Nanobody substitutions against Marivivens acetolactate synthase

A surface that mixes aromatic rings, prolines and acidic side chains poses a chemical problem: a binder has to cover the greasy parts without stripping polar groups of their partners. Here that surface belongs to acetolactate synthase from Marivivens, possibly a single domain of it, and the binder is a nanobody. Every structure and outcome below is computed, with nothing measured in a lab.

Target sequence: MPSGLSVTLHEVIAEEGLTRFRFIAPAIADLDYADVSADIATLCETVAIPSLDEGVEQVVISLSAEIVPFGETAPEITQFFDPFVIEDGRCMWEPF

Starting nanobody: QVQLQESGGGLVQAGGSLRLSCAASGSDISEYVMGWYRQAPGKEREFVAAIADDVRIKYADSVKGRFTISRDNAKNTVYLQMNSLKPEDTAVYYCAVRPLRYGLTVYWGQGTQVTVSS

Co-folded model of the target and the binder:
Amino acid sequence: MPSGLSVTLHEVIAEEGLTRFRFIAPAIADLDYADVSADIATLCETVAIPSLDEGVEQVVISLSAEIVPFGETAPEITQFFDPFVIEDGRCMWEPF
Amino acid sequence: QVQLQESGGGLVQAGGSLRLSCAASGSDISEYVMGWYRQAPGKEREFVAAIADDVRIKYADSVKGRFTISRDNAKNTVYLQMNSLKPEDTAVYYCAVRPLRYGLTVYWGQGTQVTVSS
Repeated sequence: MPSGLSVTLHEVIAEEGLTRFRFIAPAIADLDYADVSADIATLCETVAIPSLDEGVEQVVISLSAEIVPFGETAPEITQFFDPFVIEDGRCMWEPF
Repeated sequence: QVQLQESGGGLVQAGGSLRLSCAASGSDISEYVMGWYRQAPGKEREFVAAIADDVRIKYADSVKGRFTISRDNAKNTVYLQMNSLKPEDTAVYYCAVRPLRYGLTVYWGQGTQVTVSS
């Protein structure tokens, strides 16, 4: 990873047109978004893109310091999320 | 809970400039993606610009080169500098934020009117 971060893919959730790639990276517990934003983009390009089914137009990449079940809120656990739109086989950051 | 207060809207002649401000309270803006949307009468709300860090900035094609988004963490405020304004920029401009952490919920300001006369 660009930051030297070690990450493990924990879960992939496929929804219609959108796929969520959920990663665990314990070291982010003490990091800020600016420390890992390039890693998130790299995970989209290198892990998500090769794994996508045809017709998927959106990807959400998440990093979490610990496992948090999908749909649960754990404000004490560090997490970062970025959505992307897939254009021409590339991840384009979607700010909102 | 974050609260947003927009200011800086008004009436301006085409070719003029305005600077919008969005002051946040209740949370540190460094923990959010900050941005601006606009909505003209009879149209859907439209993305304008967003900022998350020094290198994570996005603009709508219609405003590139004319609008600049910036932030001042010490003042907990995000800005939209609007130059070379056109009548088609007339809209209510909304400040928007979403957390970098803890979900993807978007919080909206109340909006500020920008009117560009020809």

Numbering is sequential along each chain and follows no antibody scheme. Substitutions are always in the binder, and each variant is compared with the incumbent, the best design so far. The first incumbent is the starting nanobody, which has no reliable modelled pose.

1. Q: How would G35L, A50I and R56L change the interaction with the target? A: They are predicted to weaken it. The substitutions add hydrophobic bulk to CDR1 and CDR2 and remove a positive charge. Neither design docks convincingly, so contacts cannot explain the drop.

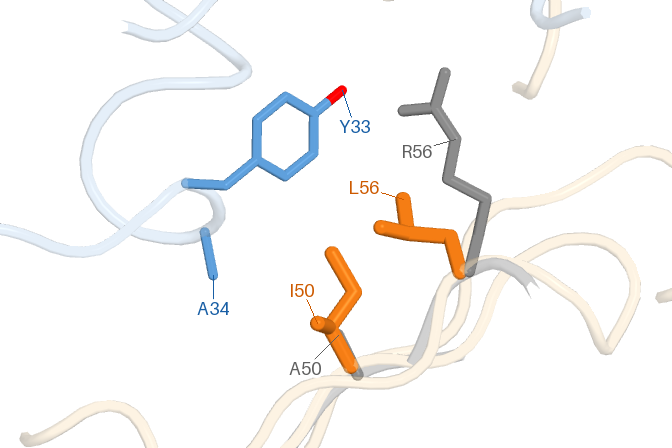
R56L and A50I with target Y33 and A34, the old binder laid onto the new pose; old side chains are gray, new ones orange and target residues blue. In every panel, a dashed line is a polar contact in that particular model; the description keeps to bonds found in a majority of the models.

2. Q: Should the variant with V33F, R98F and Y102M be considered a downgrade? A: Yes, a predicted downgrade. Phenylalanines enter CDR1 and CDR3, one replacing an arginine, while a CDR3 tyrosine becomes methionine. There is still no dependable pose to interpret, and the starting design stays.

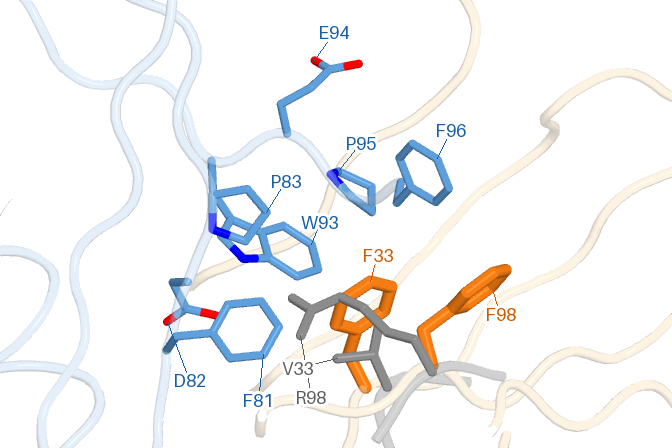
R98F and V33F with target F81, D82, W93 and F96.

3. Q: Could D54P and Y102V give the binder a tighter hold? A: Yes, the modelled hold is tighter, and both are carried forward. A credible pose appears, although P54 in CDR2 makes no lasting contact and V102 in CDR3 only grazes target F81. The benefit may be indirect, perhaps through loop shape or the loss of a negative charge near an acidic target.

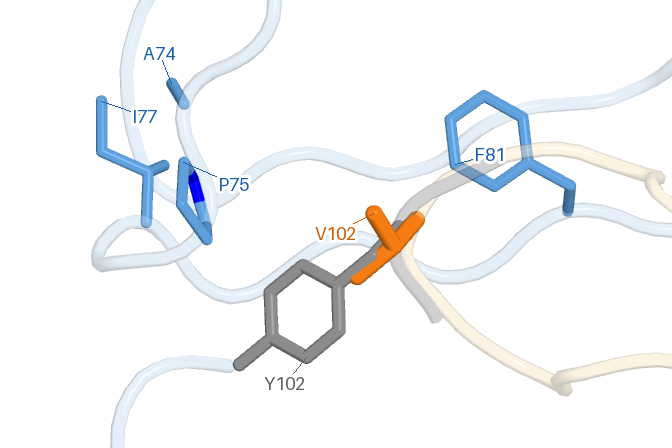
Y102V with target A74, P75, I77 and F81.

4. Q: Do R56Y and R98T compromise binding? A: Yes, predicted binding is severely compromised. In the incumbent, both arginines form salt bridges with target D82. R56, in CDR2, also hydrogen bonds to target Y33 and the S37 backbone and lies against target W93. R98, in CDR3, hydrogen bonds to the backbone of target F81 and P95 and packs against target P83 and F96. Neutral replacements probably cannot sustain this network, and the pose dissolves.

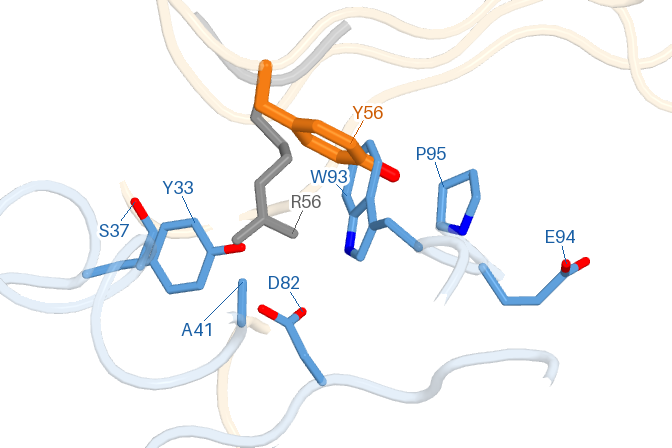
R56Y with target Y33, S37, D82 and W93.

5. Q: R56K, L100I and R101W would impair recognition of the target. True? A: True, predicted recognition is greatly impaired, and no clear pose remains. Lysine keeps the charge of R56 but lacks its flat, multiply hydrogen-bonding tip. In the incumbent's CDR3, L100 rests on target Y33 and pairs backbone to backbone with target F81, while R101 rests on target F80. Losing either arginine could be responsible.

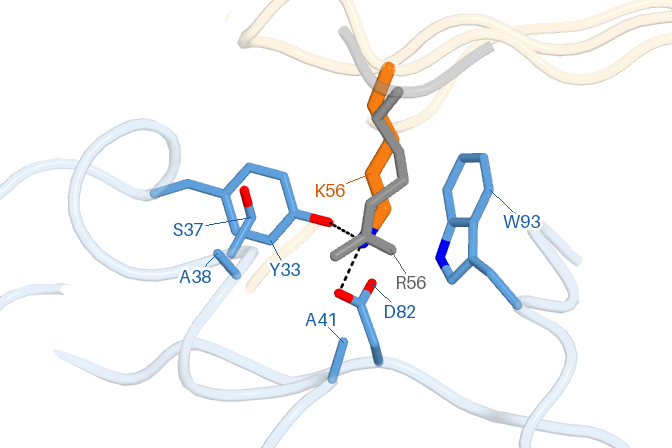
R56K with target Y33, S37, D82 and W93.

6. Q: How would E31D, L100I and V102R change the interaction? A: They are expected to weaken it, though the pose survives. Binder position 31, in CDR1, has no stable contact before or after. I100 keeps the contacts of leucine and adds target F80, while R102 brushes target P75 as well as F81. These contacts do not account for the decline.

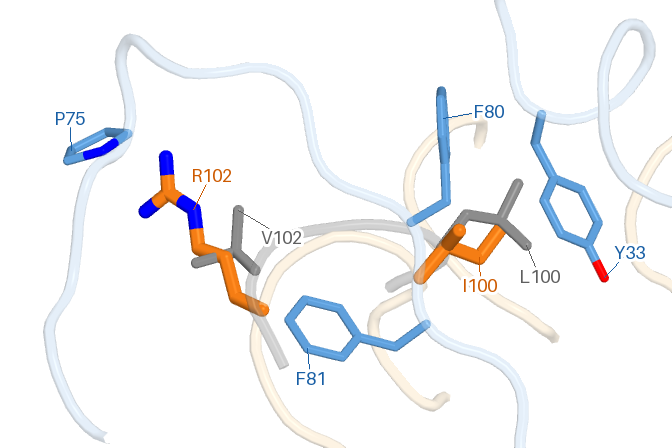
L100I and V102R with target Y33, P75, F80 and F81.

7. Q: Is the variant with V33I and V102Y a step down from the incumbent? A: Yes, a computed step down. Binder V33 sits against target W93, P95 and F96, whereas isoleucine keeps only W93 and F96. Y102 gains packing and a hydrogen bond to the backbone at target P75. Elsewhere, binder K58 leaves target P95 and L100 loses its backbone bond to target F81, suggesting that the added bulk shifts the fit.

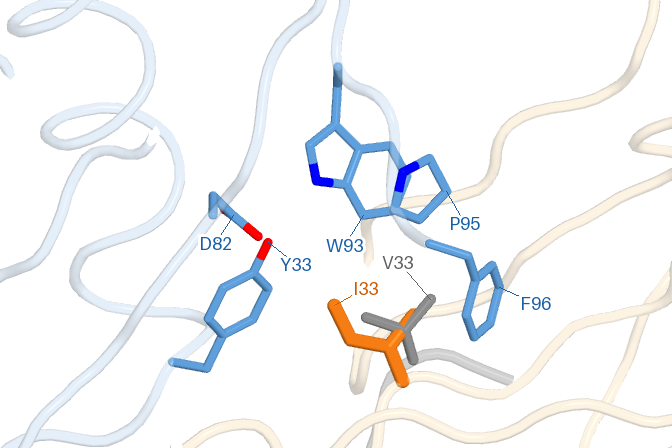
V33I with target Y33, W93, P95 and F96.

8. Q: Could G35F, I57V and R98N tighten the binder's hold? A: No, the predicted hold is much looser, with no settled pose. Binder G35 and I57 only skim target F96 and W93, respectively. A ring at 35 may crowd F96, and asparagine, short and neutral, cannot reproduce the salt bridge from R98 to target D82.

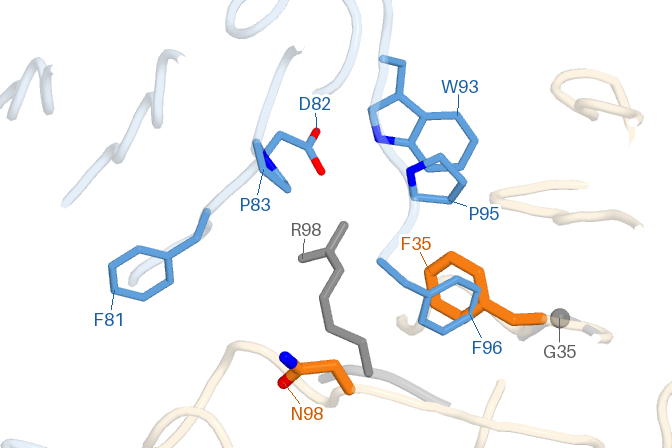
R98N and G35F with target F81, D82, P95 and F96.

9. Q: Is binding compromised by A50F, R98L and V102I? A: Yes, heavily so in the prediction, and the docking becomes uncertain. A50 in CDR2 already meets target P95 and F96, so phenylalanine may not fit. Leucine at 98 offers none of arginine's polar bonds. V102I alters only a glancing contact with target F81, but its effect cannot be separated.

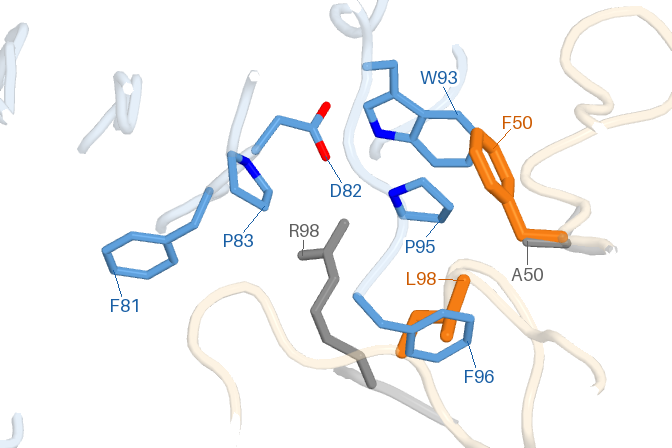
R98L and A50F with target D82, P83, P95 and F96.

10. Q: E31D and V55R would impair recognition. True? A: True, modelled recognition falls sharply and the pose is lost. Neither E31 nor V55, in CDR2, touches the target consistently in the incumbent, so contacts offer no explanation. E31D is compatible with a pose in variant 6, which casts some suspicion on V55R.

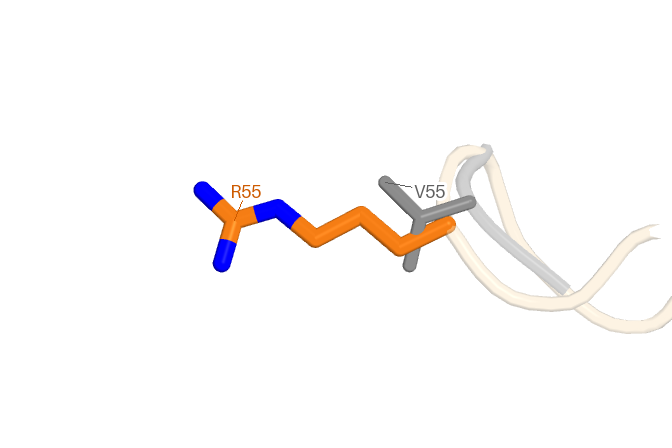
V55R, with no target residue close enough to be drawn.

11. Q: How would D53S and V106W change the interaction? A: They are predicted to weaken it greatly, leaving no trustworthy pose. D53 in CDR2 lightly touches target Y33, A34 and S37, while V106 in CDR3 packs against target F96. Tryptophan may be too large there, or the aspartate may help shape its loop.

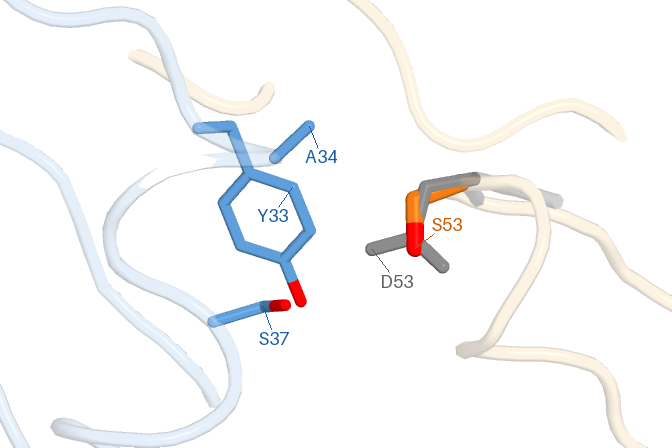
D53S with target Y33, A34 and S37.

12. Q: Should the variant with V33I, A52G and V102Y count as a downgrade? A: Yes, a large predicted downgrade, without a reliable pose. This is variant 7 plus A52G, so in that background the glycine appears to do the further damage. A52 in CDR2 nestles against target Y33 and W93, and removing its methyl group probably sacrifices that packing and loosens the loop.

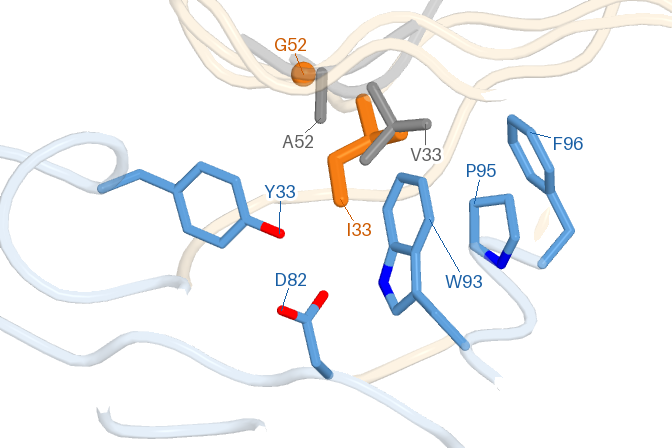
V33I and A52G with target Y33, W93, P95 and F96.

13. Q: Could G35F and R56W give a tighter hold? A: No, the computed hold is far looser and the binder finds no definite position. Tryptophan is flat like the tip of R56, but it cannot form a salt bridge with target D82 and has only one side-chain hydrogen-bond donor. Phenylalanine at 35 may again crowd target F96.

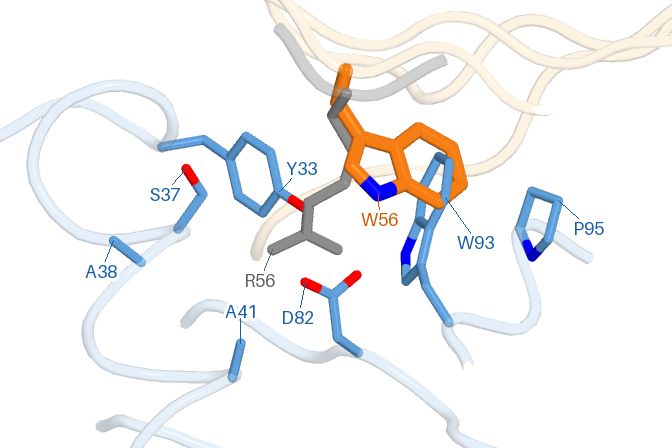
R56W with target Y33, S37, D82 and W93.

14. Q: Do L100F and L104W compromise binding? A: Yes, predicted binding suffers, and the pose is no longer dependable. In the incumbent, these CDR3 leucines cover target Y33 (from 100) and target V60 and P83 (from 104). Larger, rigid rings may fit poorly, possibly disturbing the backbone pairing with target F81.

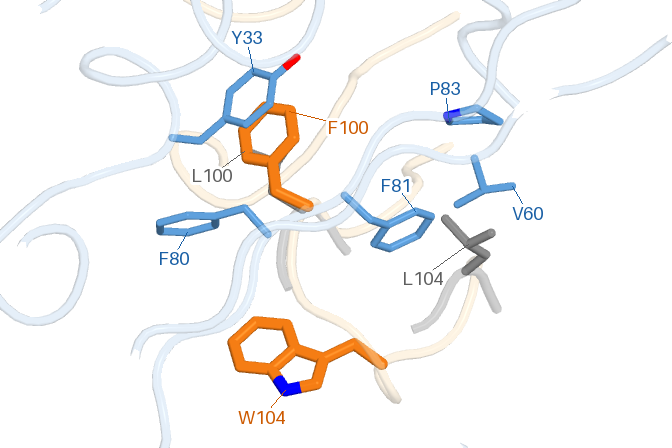
L100F and L104W with target Y33, V60, F81 and P83.

15. Q: P99N, L100I and V102R would impair recognition. True? A: Not true; predicted recognition improves greatly, and all three are carried forward. N99 in CDR3, like the proline, makes no persistent contact. I100 adds target F80 to the contacts of leucine, and R102 packs against target P75 where valine grazed F81. Binder E31 now hydrogen bonds to the backbone of target Y33 and lies against target D32 despite their like charges, while R56 loses its salt bridge to target D82. Variant 6 shares L100I and V102R, so the difference lies in gaining N99, keeping E31, or both. Removing the proline may let CDR3 settle better.

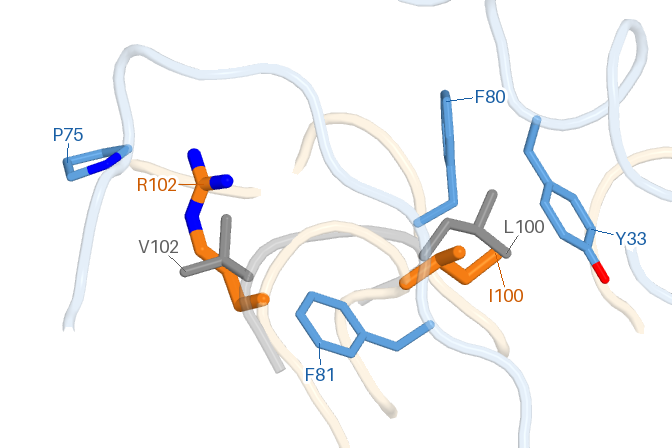
L100I and V102R with target Y33, P75, F80 and F81.

16. Q: How would R56S and L104I change the interaction? A: They are expected to weaken it greatly, and no convincing pose remains. Even without its salt bridge, the incumbent's R56 hydrogen bonds to target Y33 and the S37 backbone and leans on target W93. Serine is probably too short to do this, and isoleucine's different branching may also disturb packing against target V60 and P83.

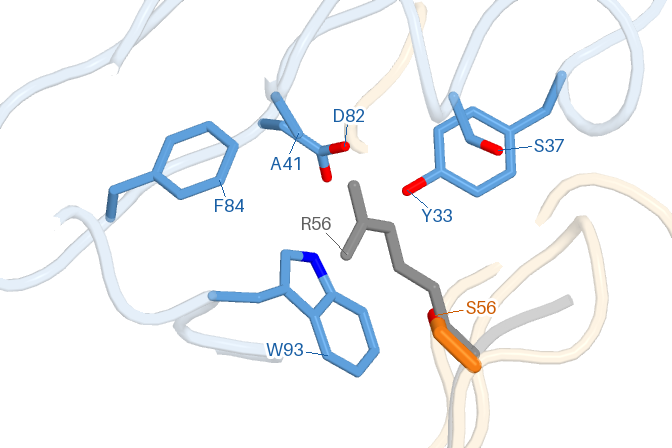
R56S with target Y33, S37, D82 and W93.

The best design overall is variant 15, which differs from the start by D54P, P99N, L100I and Y102R. It is predicted to bind far better than the start, with moderate confidence in the interface.

Final nanobody: QVQLQESGGGLVQAGGSLRLSCAASGSDISEYVMGWYRQAPGKEREFVAAIADPVRIKYADSVKGRFTISRDNAKNTVYLQMNSLKPEDTAVYYCAVRNIRRGLTVYWGQGTQVTVSS

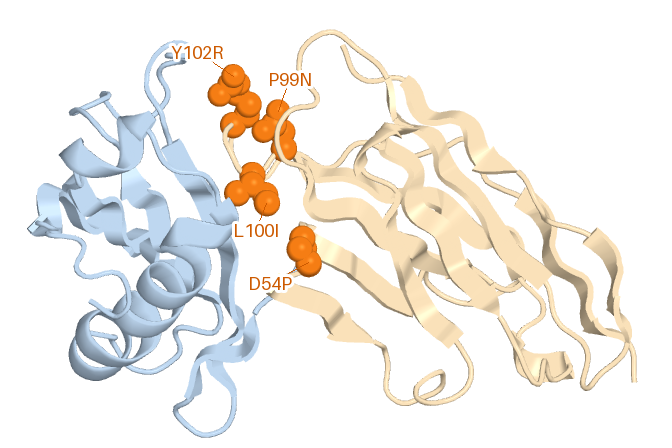
The final complex, with the target pale blue, the binder pale orange and side chains that differ from the start as orange spheres.

What does this target want? The predictions favor arginine at binder positions 56 and 98, the first bonding to target Y33 and the S37 backbone, the second to target D82 and nearby backbone. Every variant replacing either fares worse, though always alongside other substitutions. In the final design, binder R101 adds a salt bridge to target D32.

Around target W93, P95 and F96, the models favor compact binder residues (V33, G35, A50, A52 and V106), with binder framework residues Y37 and F47 also covering F96 and binder K58 contacting W93 and P95. In CDR3 they favor aliphatic side chains: I100 against target Y33 and F80, its backbone paired with target F81, and L104 against target V60 and P83. Binder R102 on target P75 is favored in combination with N99 and E31.

The predictions argue against new bulky aromatics at these snug positions, against glycine at 52, and against assuming that a residue with no target contact is free to change.